Designing a nanobody against a DUF4174 domain-containing protein from Vibrionaceae

Target sequence: MCRLPLLALIAFSASVASYPAYEPSWTHRSILYFAPSEDEYVRQFLYETLTNECALKERDVVTLVMTHDGFTEPSWLKLEFDVAKLAKIYRIDEEEHTAILIGKDGEEKYRWGKETDWSFINELIDSMPMRQREMRLQGSPCSI

Starting nanobody, numbered sequentially along the chain: EVQLVESGGGLVQAGGSLRLSCVASGIFAEKNVFAWYRQPPGNERDWVATILHDRVKYADSVKGRFTVSRDNAKNTLYLQMNSLEPEDTATYYCWDIFTSIWGQGTLVTVSS

The predicted pose of the binder on its target:
């Protein structure tokens, strides 16, 4: 359970306030995918997370989908977080598709639109110093 | 210690062009992930572009008009801005994603 104090605020201690993963931890990267509704682009993104599962797991990436009309994946997300408040914090246009990559430090690293360039995202993550250290210590077992 | 210094901002008429520079002091290295952001007056900071090695992604609002390039020998990142519009008026910042270091910004004003 979360014990994040407040507030929320969100301000930023980016590390804490902008760390909306299931557990507030420095162990996950996150992709937050915001959309107006559960449309074809949302369904395509969800499908792609399955086909990219090995790469995402190797990079400790959690994917969270939230729509303005109330759909979330995982479904528990709306029970743990105020989706409208998250969208405001990240300055999401409710009429557009916006995806955000958040590092293990809680800081937004990159954002994009409705379609995901997975090779770019993976290469971006692999260029981060913490990821470089992970690969040296753990290898790159994504063939799993 | 790493610092980022933007320059090249100024006043330009709509339809004009400017080239912004971001010079990194310290270890610029071959670390190759940087971003350009801009903050319009009275508004929040908006993403403009991200360069990863030799690949660049652009915000839709600037795609086709803005181009990012780099000169590794000079430790400099460039933003070439063409077909400028009054809505491009903002303070432009470069950002080193690896270290989370921001530059001080350079003001671009586009007059009609």
């Amino acid at each position: 359970m979360c014990r994040l104090p407040l507030l929320a605020l969100i301000a930023f201690s980016a590390s804490v306030a902008s760390y909306p993963a299931y557990e507030p931890s420095w162990t996950h990267r996150s992709i937050l995918y915001f959309a107006p509704s559960e449309d074809e682009y949302v369904r395509q993104f969800l499908y792609e997370t399955l086909t990219n599962e090995c790469a995402l797991k190797e990079r400790d990436v959690v994917t969270l989908v939230m729509t303005h009309d109330g759909f979330t994946e995982p479904s528990w997300l709306k029970l743990e977080f105020d989706v409208a408040k998250l969208a405001k914090i990240y300055r999401i246009d409710e009429e557009e598709h916006t995806a955000i990559l958040i590092g293990k430090d809680g800081e937004e690293k990159y954002r994009w639109g409705k379609e995901t360039d997975w090779s770019f995202i993976n290469e971006l993550i692999d260029s981060m110093p913490m990821r470089q250290r992970e690969m040296r210590l753990q290898g790159s077992p994504c063939s799993i | 210690e790493v610092q980022l210094v933007e320059s090249g901002g100024g006043l330009v008429q709509a339809g004009g062009s400017l080239r912004l520079s971001c010079v990194a002091s310290g270890i610029f290295a071959e670390k190759n992930v940087f971003a350009w952001y801009r903050q319009p007056p009275g508004n929040e900071r908006d993403w403009v572009a991200t360069i990863l090695h030799d690949r660049v992604k652009y915000a839709d609002s600037v795609k086709g008009r803005f181009t990012v390039s780099r000169d590794n020998a000079k430790n400099t990142l460039y933003l070439q801005m063409n077909s400028l519009e009054p809505e491009d008026t903002a303070t432009y910042y470069c950002w080193d994603i690896f270290t989370s270091i921001w530059g001080q910004g350079t003001l671009v004003t586009v007059s009609s």

Every structure here is a computed model of the two proteins together, and every binding outcome is a prediction rather than a measurement.

1. What comes of p.Asn32Lys + p.Ile97Val + p.Thr99Glu? In the binder's CDR3, Ile97 rests against target Lys109, while its neighbor Thr99 and Asn32 of CDR1 make no lasting contact. Predicted binding is stronger, and this becomes the parent sequence, the running best on which further mutations are made. Val97 still meets Lys109, and neither new charge finds a steady partner. The contacts do not explain the gain, and no single mutation can claim it.

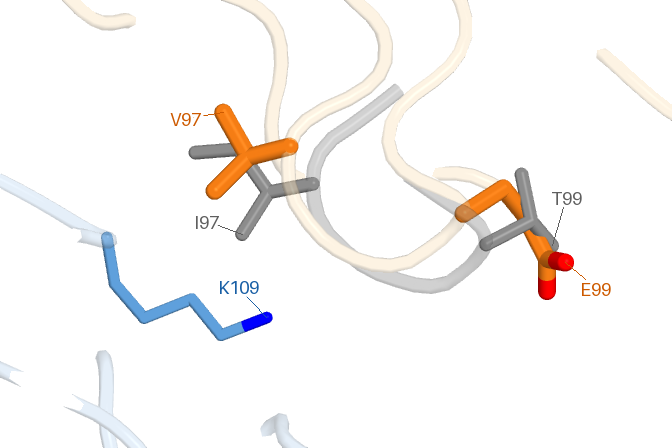
Binder mutations p.Ile97Val + p.Thr99Glu with target Lys109, showing old side chains in gray, new ones in orange and target residues in blue. Only one of the repeated predictions is pictured each time, with dashes for its possible hydrogen bonds; the discussion ignores those that don't recur across predictions.

2. How does p.Arg55Asn fare in CDR2? Arg55 forms salt bridges with target Asp117 and Glu123, hydrogen-bonds to Ser119 and lies against Phe120. The mutation is expected to hurt, so the parent sequence stands. Asn55 keeps only the Phe120 contact, probably because a short, neutral amide has neither the reach nor the charge to engage the acidic residues.

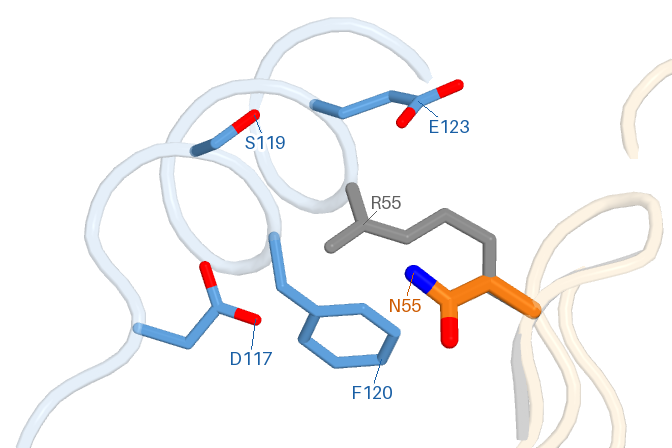
Binder p.Arg55Asn with target Asp117, Ser119, Phe120 and Glu123.

3. What about p.His53Arg + p.Ser100Asp? His53 of CDR2 touches and hydrogen-bonds to Glu123 on a target helix, and Ser100 of CDR3 hydrogen-bonds to Glu107 in a target loop. Together the mutations are expected to help, and both enter the parent sequence. Arg53 makes a salt bridge with Glu123, whereas Asp100 has no steady partner. The new charge pair is a plausible source of the gain, though this trial cannot separate the two changes.

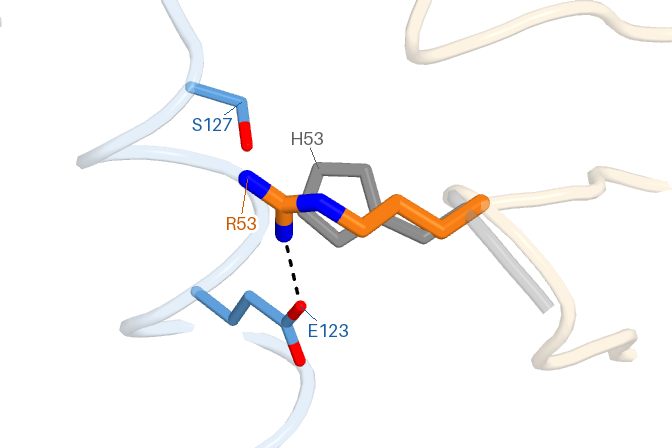
Binder p.His53Arg with target Glu123 and Ser127.

4. Where does p.Lys57Met lead? Lys57 in CDR2 lays its chain against target Tyr110 and Phe120 and forms a salt bridge with Asp117. Predicted binding is much weaker, and the mutation is dropped. The variant cannot be placed reliably on the target, so its contacts are unknown. Methionine resembles the greasy stem of lysine, which suggests that the missing piece is the charged tip.

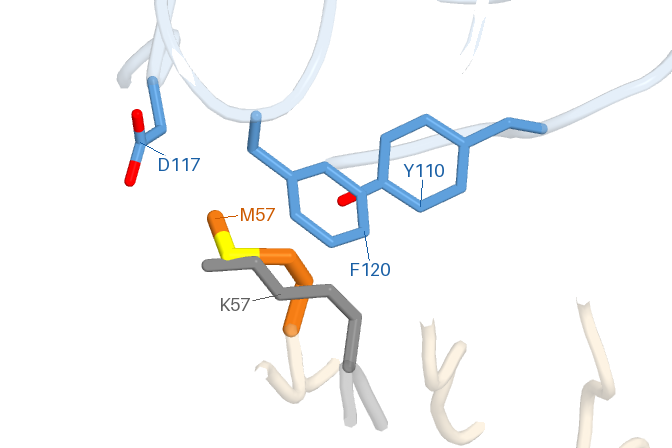
Binder p.Lys57Met with target Tyr110, Asp117 and Phe120.

5. What does p.Arg55Ile do? Binder Arg55 still has its polar links to target Asp117, Ser119 and Glu123, and its contact with Phe120. This trial gives far weaker predicted binding and is set aside. Ile55 touches only Phe120, although binder Phe98 now reaches target Lys109. As with asparagine, keeping the aromatic neighbor seems a poor return for losing the polar links.

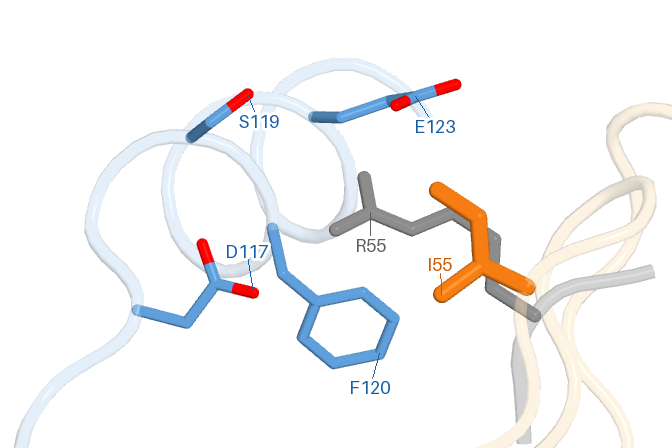
Binder p.Arg55Ile with target Asp117, Ser119, Phe120 and Glu123.

6. What difference does a hydroxyl make in p.Phe98Tyr? In the parent sequence, this CDR3 phenylalanine sits against target Leu124, Ser127, Met128 and Pro129. Predicted binding is weaker, and Phe98 stays. Tyr98 holds on to Met128 and Pro129 but leaves Leu124 and Ser127, and binder framework residue Asp46 loses its salt bridge with target Arg91. The longer side chain may fit less well here and shift the binder.

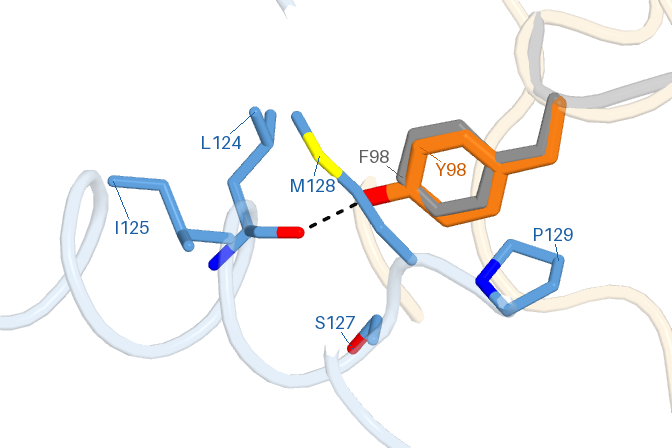
Binder p.Phe98Tyr with target Leu124, Ser127, Met128 and Pro129, with the old binder laid onto the new pose.

7. How does CDR2 respond to p.Thr50Ile + p.Arg53Asn + p.Arg55Asn? Thr50 touches Tyr110 on a target strand, Arg53 pairs with Glu123, and Arg55 engages Asp117, Ser119, Phe120 and Glu123. The combination is expected to hurt badly and is discarded. Ile50 adds contact with Phe120, Asn53 offers Glu123 a neutral hydrogen bond, and Asn55 retains only Phe120. Other contacts shift too, with binder Asp46 and Trp47 letting go of target Arg91 and Arg111. Removing both positive charges beside an acidic patch is a likely cause, but only p.Arg55Asn has been tested alone.

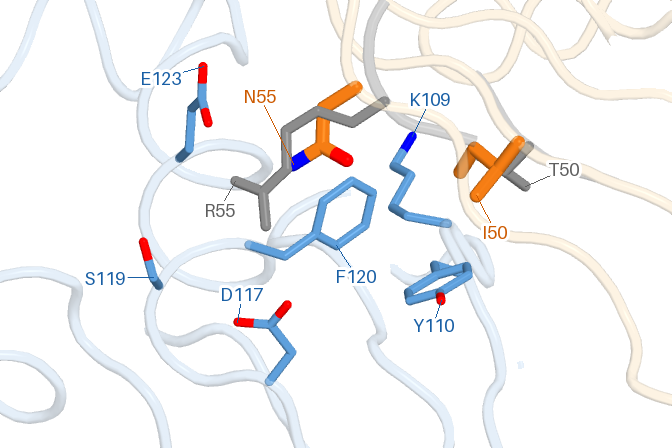
Binder p.Thr50Ile + p.Arg55Asn with target Tyr110, Asp117, Ser119, Phe120 and Glu123.

8. What happens with p.Lys57His? The binder's lysine spans target Tyr110 and Phe120 and pairs with Asp117. Predicted binding is a great deal weaker, so the parent sequence keeps Lys57. No trustworthy arrangement of the complex emerges. Histidine is shorter and mostly uncharged at neutral pH, so it presumably cannot replace the salt bridge.

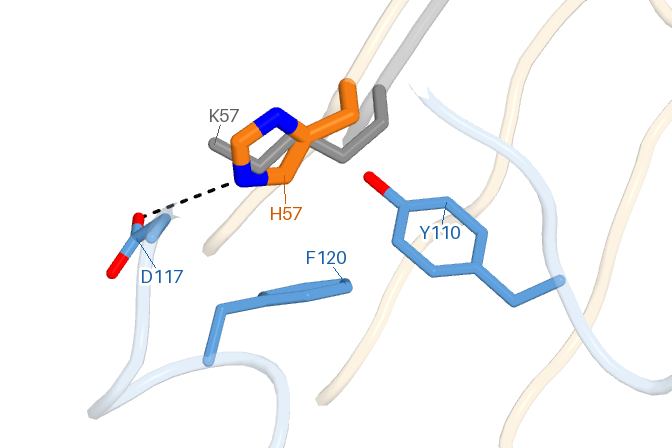
Binder p.Lys57His with target Tyr110, Asp117 and Phe120.

9. And what of p.Lys57Tyr? The starting point is again binder Lys57, with its target partners Tyr110, Phe120 and Asp117. The swap is expected to hurt severely and is not kept. Once more the binder's placement is too uncertain to read. A ring might seem suited to aromatic neighbors, but tyrosine, like methionine and histidine, brings no dependable positive charge for Asp117.

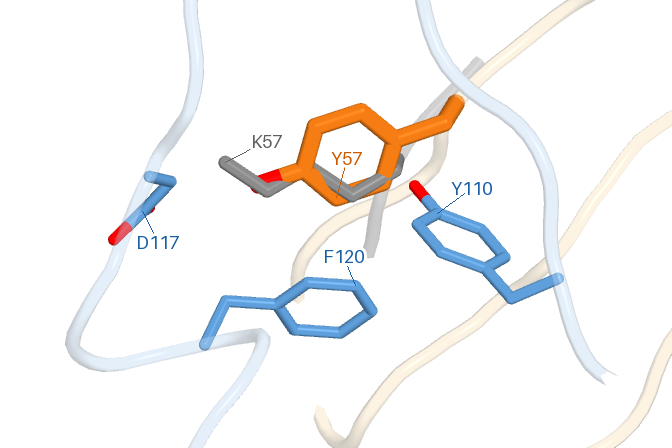
Binder p.Lys57Tyr with target Tyr110, Asp117 and Phe120.

10. What follows from p.Val97Thr, which trades a methyl for a hydroxyl? Binder Val97 leans on Lys109 in a target strand. Much weaker binding is predicted, and valine remains. Thr97 still touches Lys109, and binder Val33 and Phe98 even gain contacts with target Leu124 and Lys109, respectively. The contacts therefore leave the loss unexplained, though partly burying a hydroxyl without a partner could be costly.

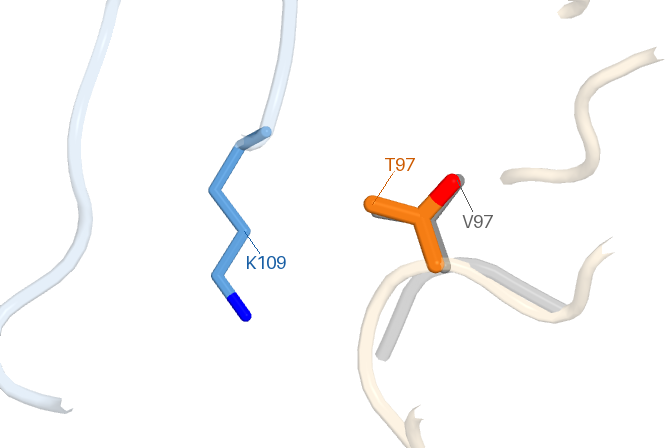
Binder p.Val97Thr with target Lys109.

11. What is the effect of p.Thr50Ser + p.Arg55Ser + p.Lys57Gln? Between them, these CDR2 residues cover target Tyr110 and Phe120, with Arg55 and Lys57 both pairing with Asp117, and Arg55 also reaching Ser119 and Glu123. Predicted binding is far weaker, and none of the mutations is retained. The model settles on no reliable complex. The result fits the earlier losses of charge at positions 55 and 57, but the blame cannot be divided.

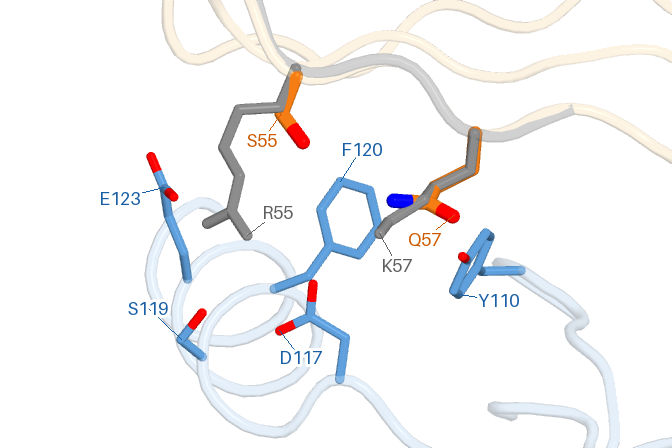
Binder p.Arg55Ser + p.Lys57Gln with target Tyr110, Asp117, Ser119, Phe120 and Glu123, with the variant laid onto the earlier design's pose.

12. How does p.Phe98Gln turn out? The binder's ring lies against target Leu124, Ser127, Met128 and Pro129. The mutation is expected to help, and it joins the parent sequence. Gln98 touches Ser127 and hydrogen-bonds to its backbone, while binder Val97 moves from target Lys109 to Met128. Since tyrosine fared worse, merely adding a polar group is not enough. A flexible amide that can reach the backbone seems to be worth more here than a ring's broad contact.

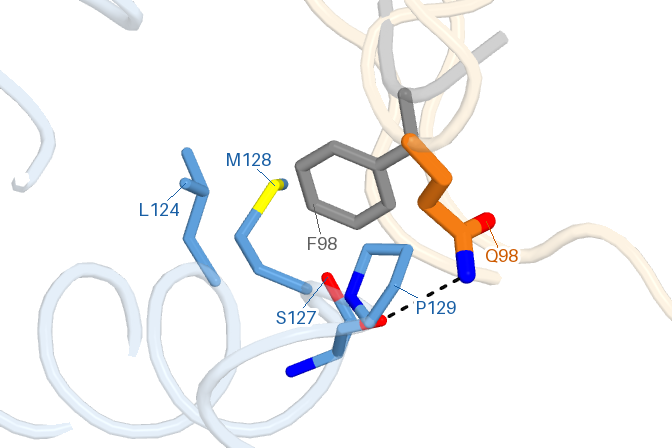
Binder p.Phe98Gln with target Leu124, Ser127, Met128 and Pro129.

13. What does p.Asp100Ser, a return to the starting residue, bring? Binder Asp100 now sits close to target Glu107, which is also negative. Stronger binding is predicted, and the parent sequence takes the serine back. Ser100 hydrogen-bonds to Glu107, and binder Val97 regains target Lys109. Replacing repulsion with a hydrogen bond probably accounts for the gain, and it hints that trial 3 improved in spite of its aspartate.

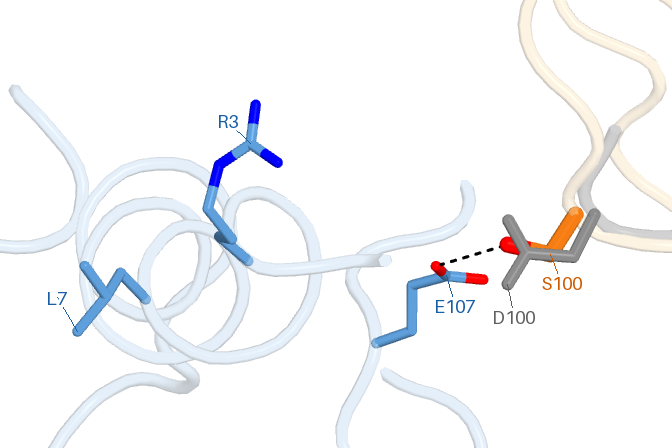
Binder p.Asp100Ser with target Arg3, Leu7 and Glu107.

14. What does the interface make of p.Leu52Phe? Leu52 of CDR2 nestles against Phe120, Glu123 and Leu124 on the target helix. Predicted binding is much weaker, leaving the parent sequence unchanged. Phe52 keeps those neighbors and adds Ser127, to which binder Gln98 also gains a hydrogen bond. However, binder Arg53 loses its salt bridge with Glu123, Arg55 its hydrogen bond to Ser119, and Lys32 its contact with Ser127. The larger ring appears to push the surrounding residues off their partners.

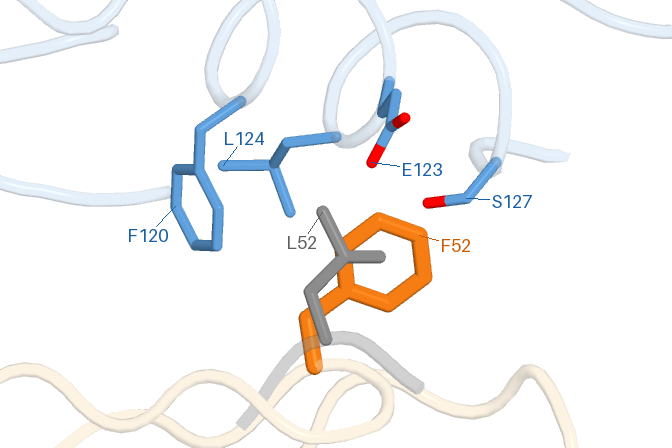
Binder p.Leu52Phe with target Phe120, Glu123, Leu124 and Ser127.

15. How do p.Leu52Tyr + p.Glu99Phe perform? Binder Leu52 contacts target Phe120, Glu123 and Leu124, while Glu99 only grazes Pro129. The pair is expected to hurt considerably and is left behind. Phe99 settles against Pro129, and Tyr52 exchanges Leu124 for Ser127. Binder Arg53 again parts from Glu123, and Lys32 from Ser127. The echo of trial 14 points to crowding at position 52, though Phe99 may contribute.

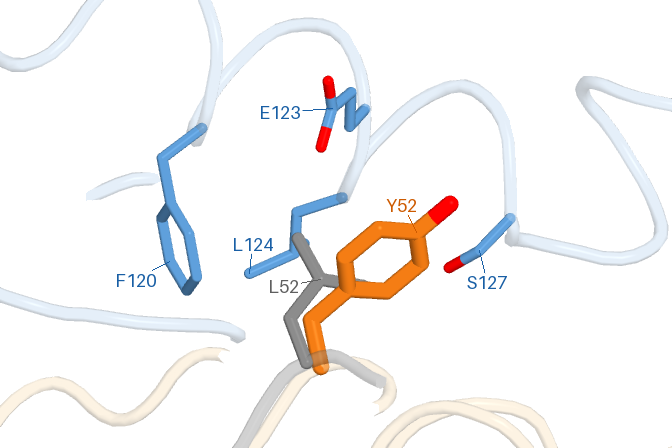
Binder p.Leu52Tyr with target Phe120, Glu123, Leu124 and Ser127.

16. What results from p.Thr50Ala + p.Leu52Phe? Binder Thr50 rests on target Tyr110, and Leu52 on Phe120, Glu123 and Leu124. Predicted binding is far weaker, and the parent sequence stays as it is. The modeled complex is too uncertain to show contacts. Shrinking position 50 evidently does not rescue the phenylalanine, and the alanine's own effect is unknown.

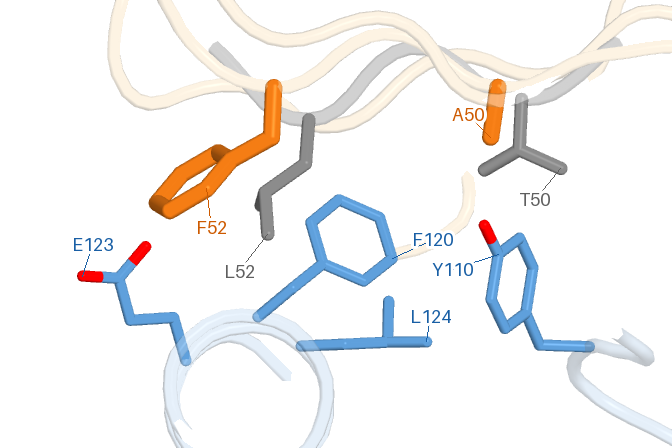
Binder p.Thr50Ala + p.Leu52Phe with target Tyr110, Phe120, Glu123 and Leu124.

The best design is the one from trial 13, which carries p.Asn32Lys + p.His53Arg + p.Ile97Val + p.Phe98Gln + p.Thr99Glu. Its predicted binding is much stronger than that of the starting nanobody, and its interface is modeled with confidence.

Final sequence: EVQLVESGGGLVQAGGSLRLSCVASGIFAEKKVFAWYRQPPGNERDWVATILRDRVKYADSVKGRFTVSRDNAKNTLYLQMNSLEPEDTATYYCWDVQESIWGQGTLVTVSS

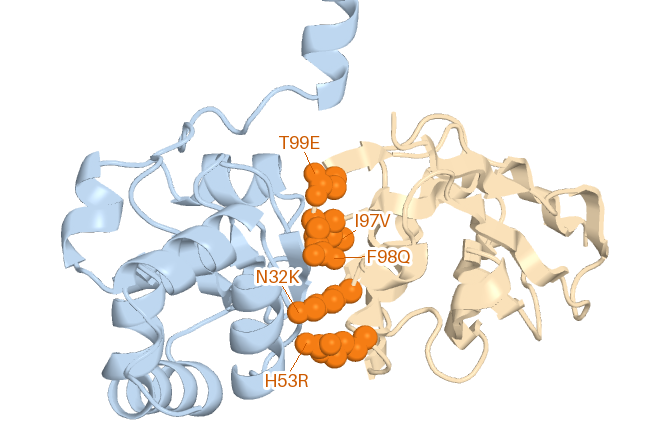
The whole final complex, with the target in pale blue, the binder in pale orange and the side chains that differ from the start as orange spheres.

What, then, does this target want from a binder? The predictions favor long, positive side chains in CDR2, facing its acidic and aromatic patch. In the final model, binder Lys57 pairs with Asp117 while lying against Tyr110 and Phe120, and Arg53 pairs with Glu123. Arg55 contacts Ser119 and Phe120, although its earlier salt bridges no longer appear. Among these charges, Leu52 supplies a hydrophobic side chain of moderate size.

In CDR3, the predictions favor nonpolar valine at 97 against target Lys109, glutamine at 98 for the Ser127 backbone, and a small hydrogen-bond donor at 100 for Glu107. Binder residues 44 to 46 beside Arg91, Trp47 on Tyr110 and Arg111, and Trp95 on Glu107 and Lys109 also carry the interface but remain untested, and Thr50 is never varied alone. The changes to avoid, by these predictions, are loss of charge at 55 or 57, an aromatic ring at 52, threonine at 97, tyrosine at 98 and a negative charge at 100.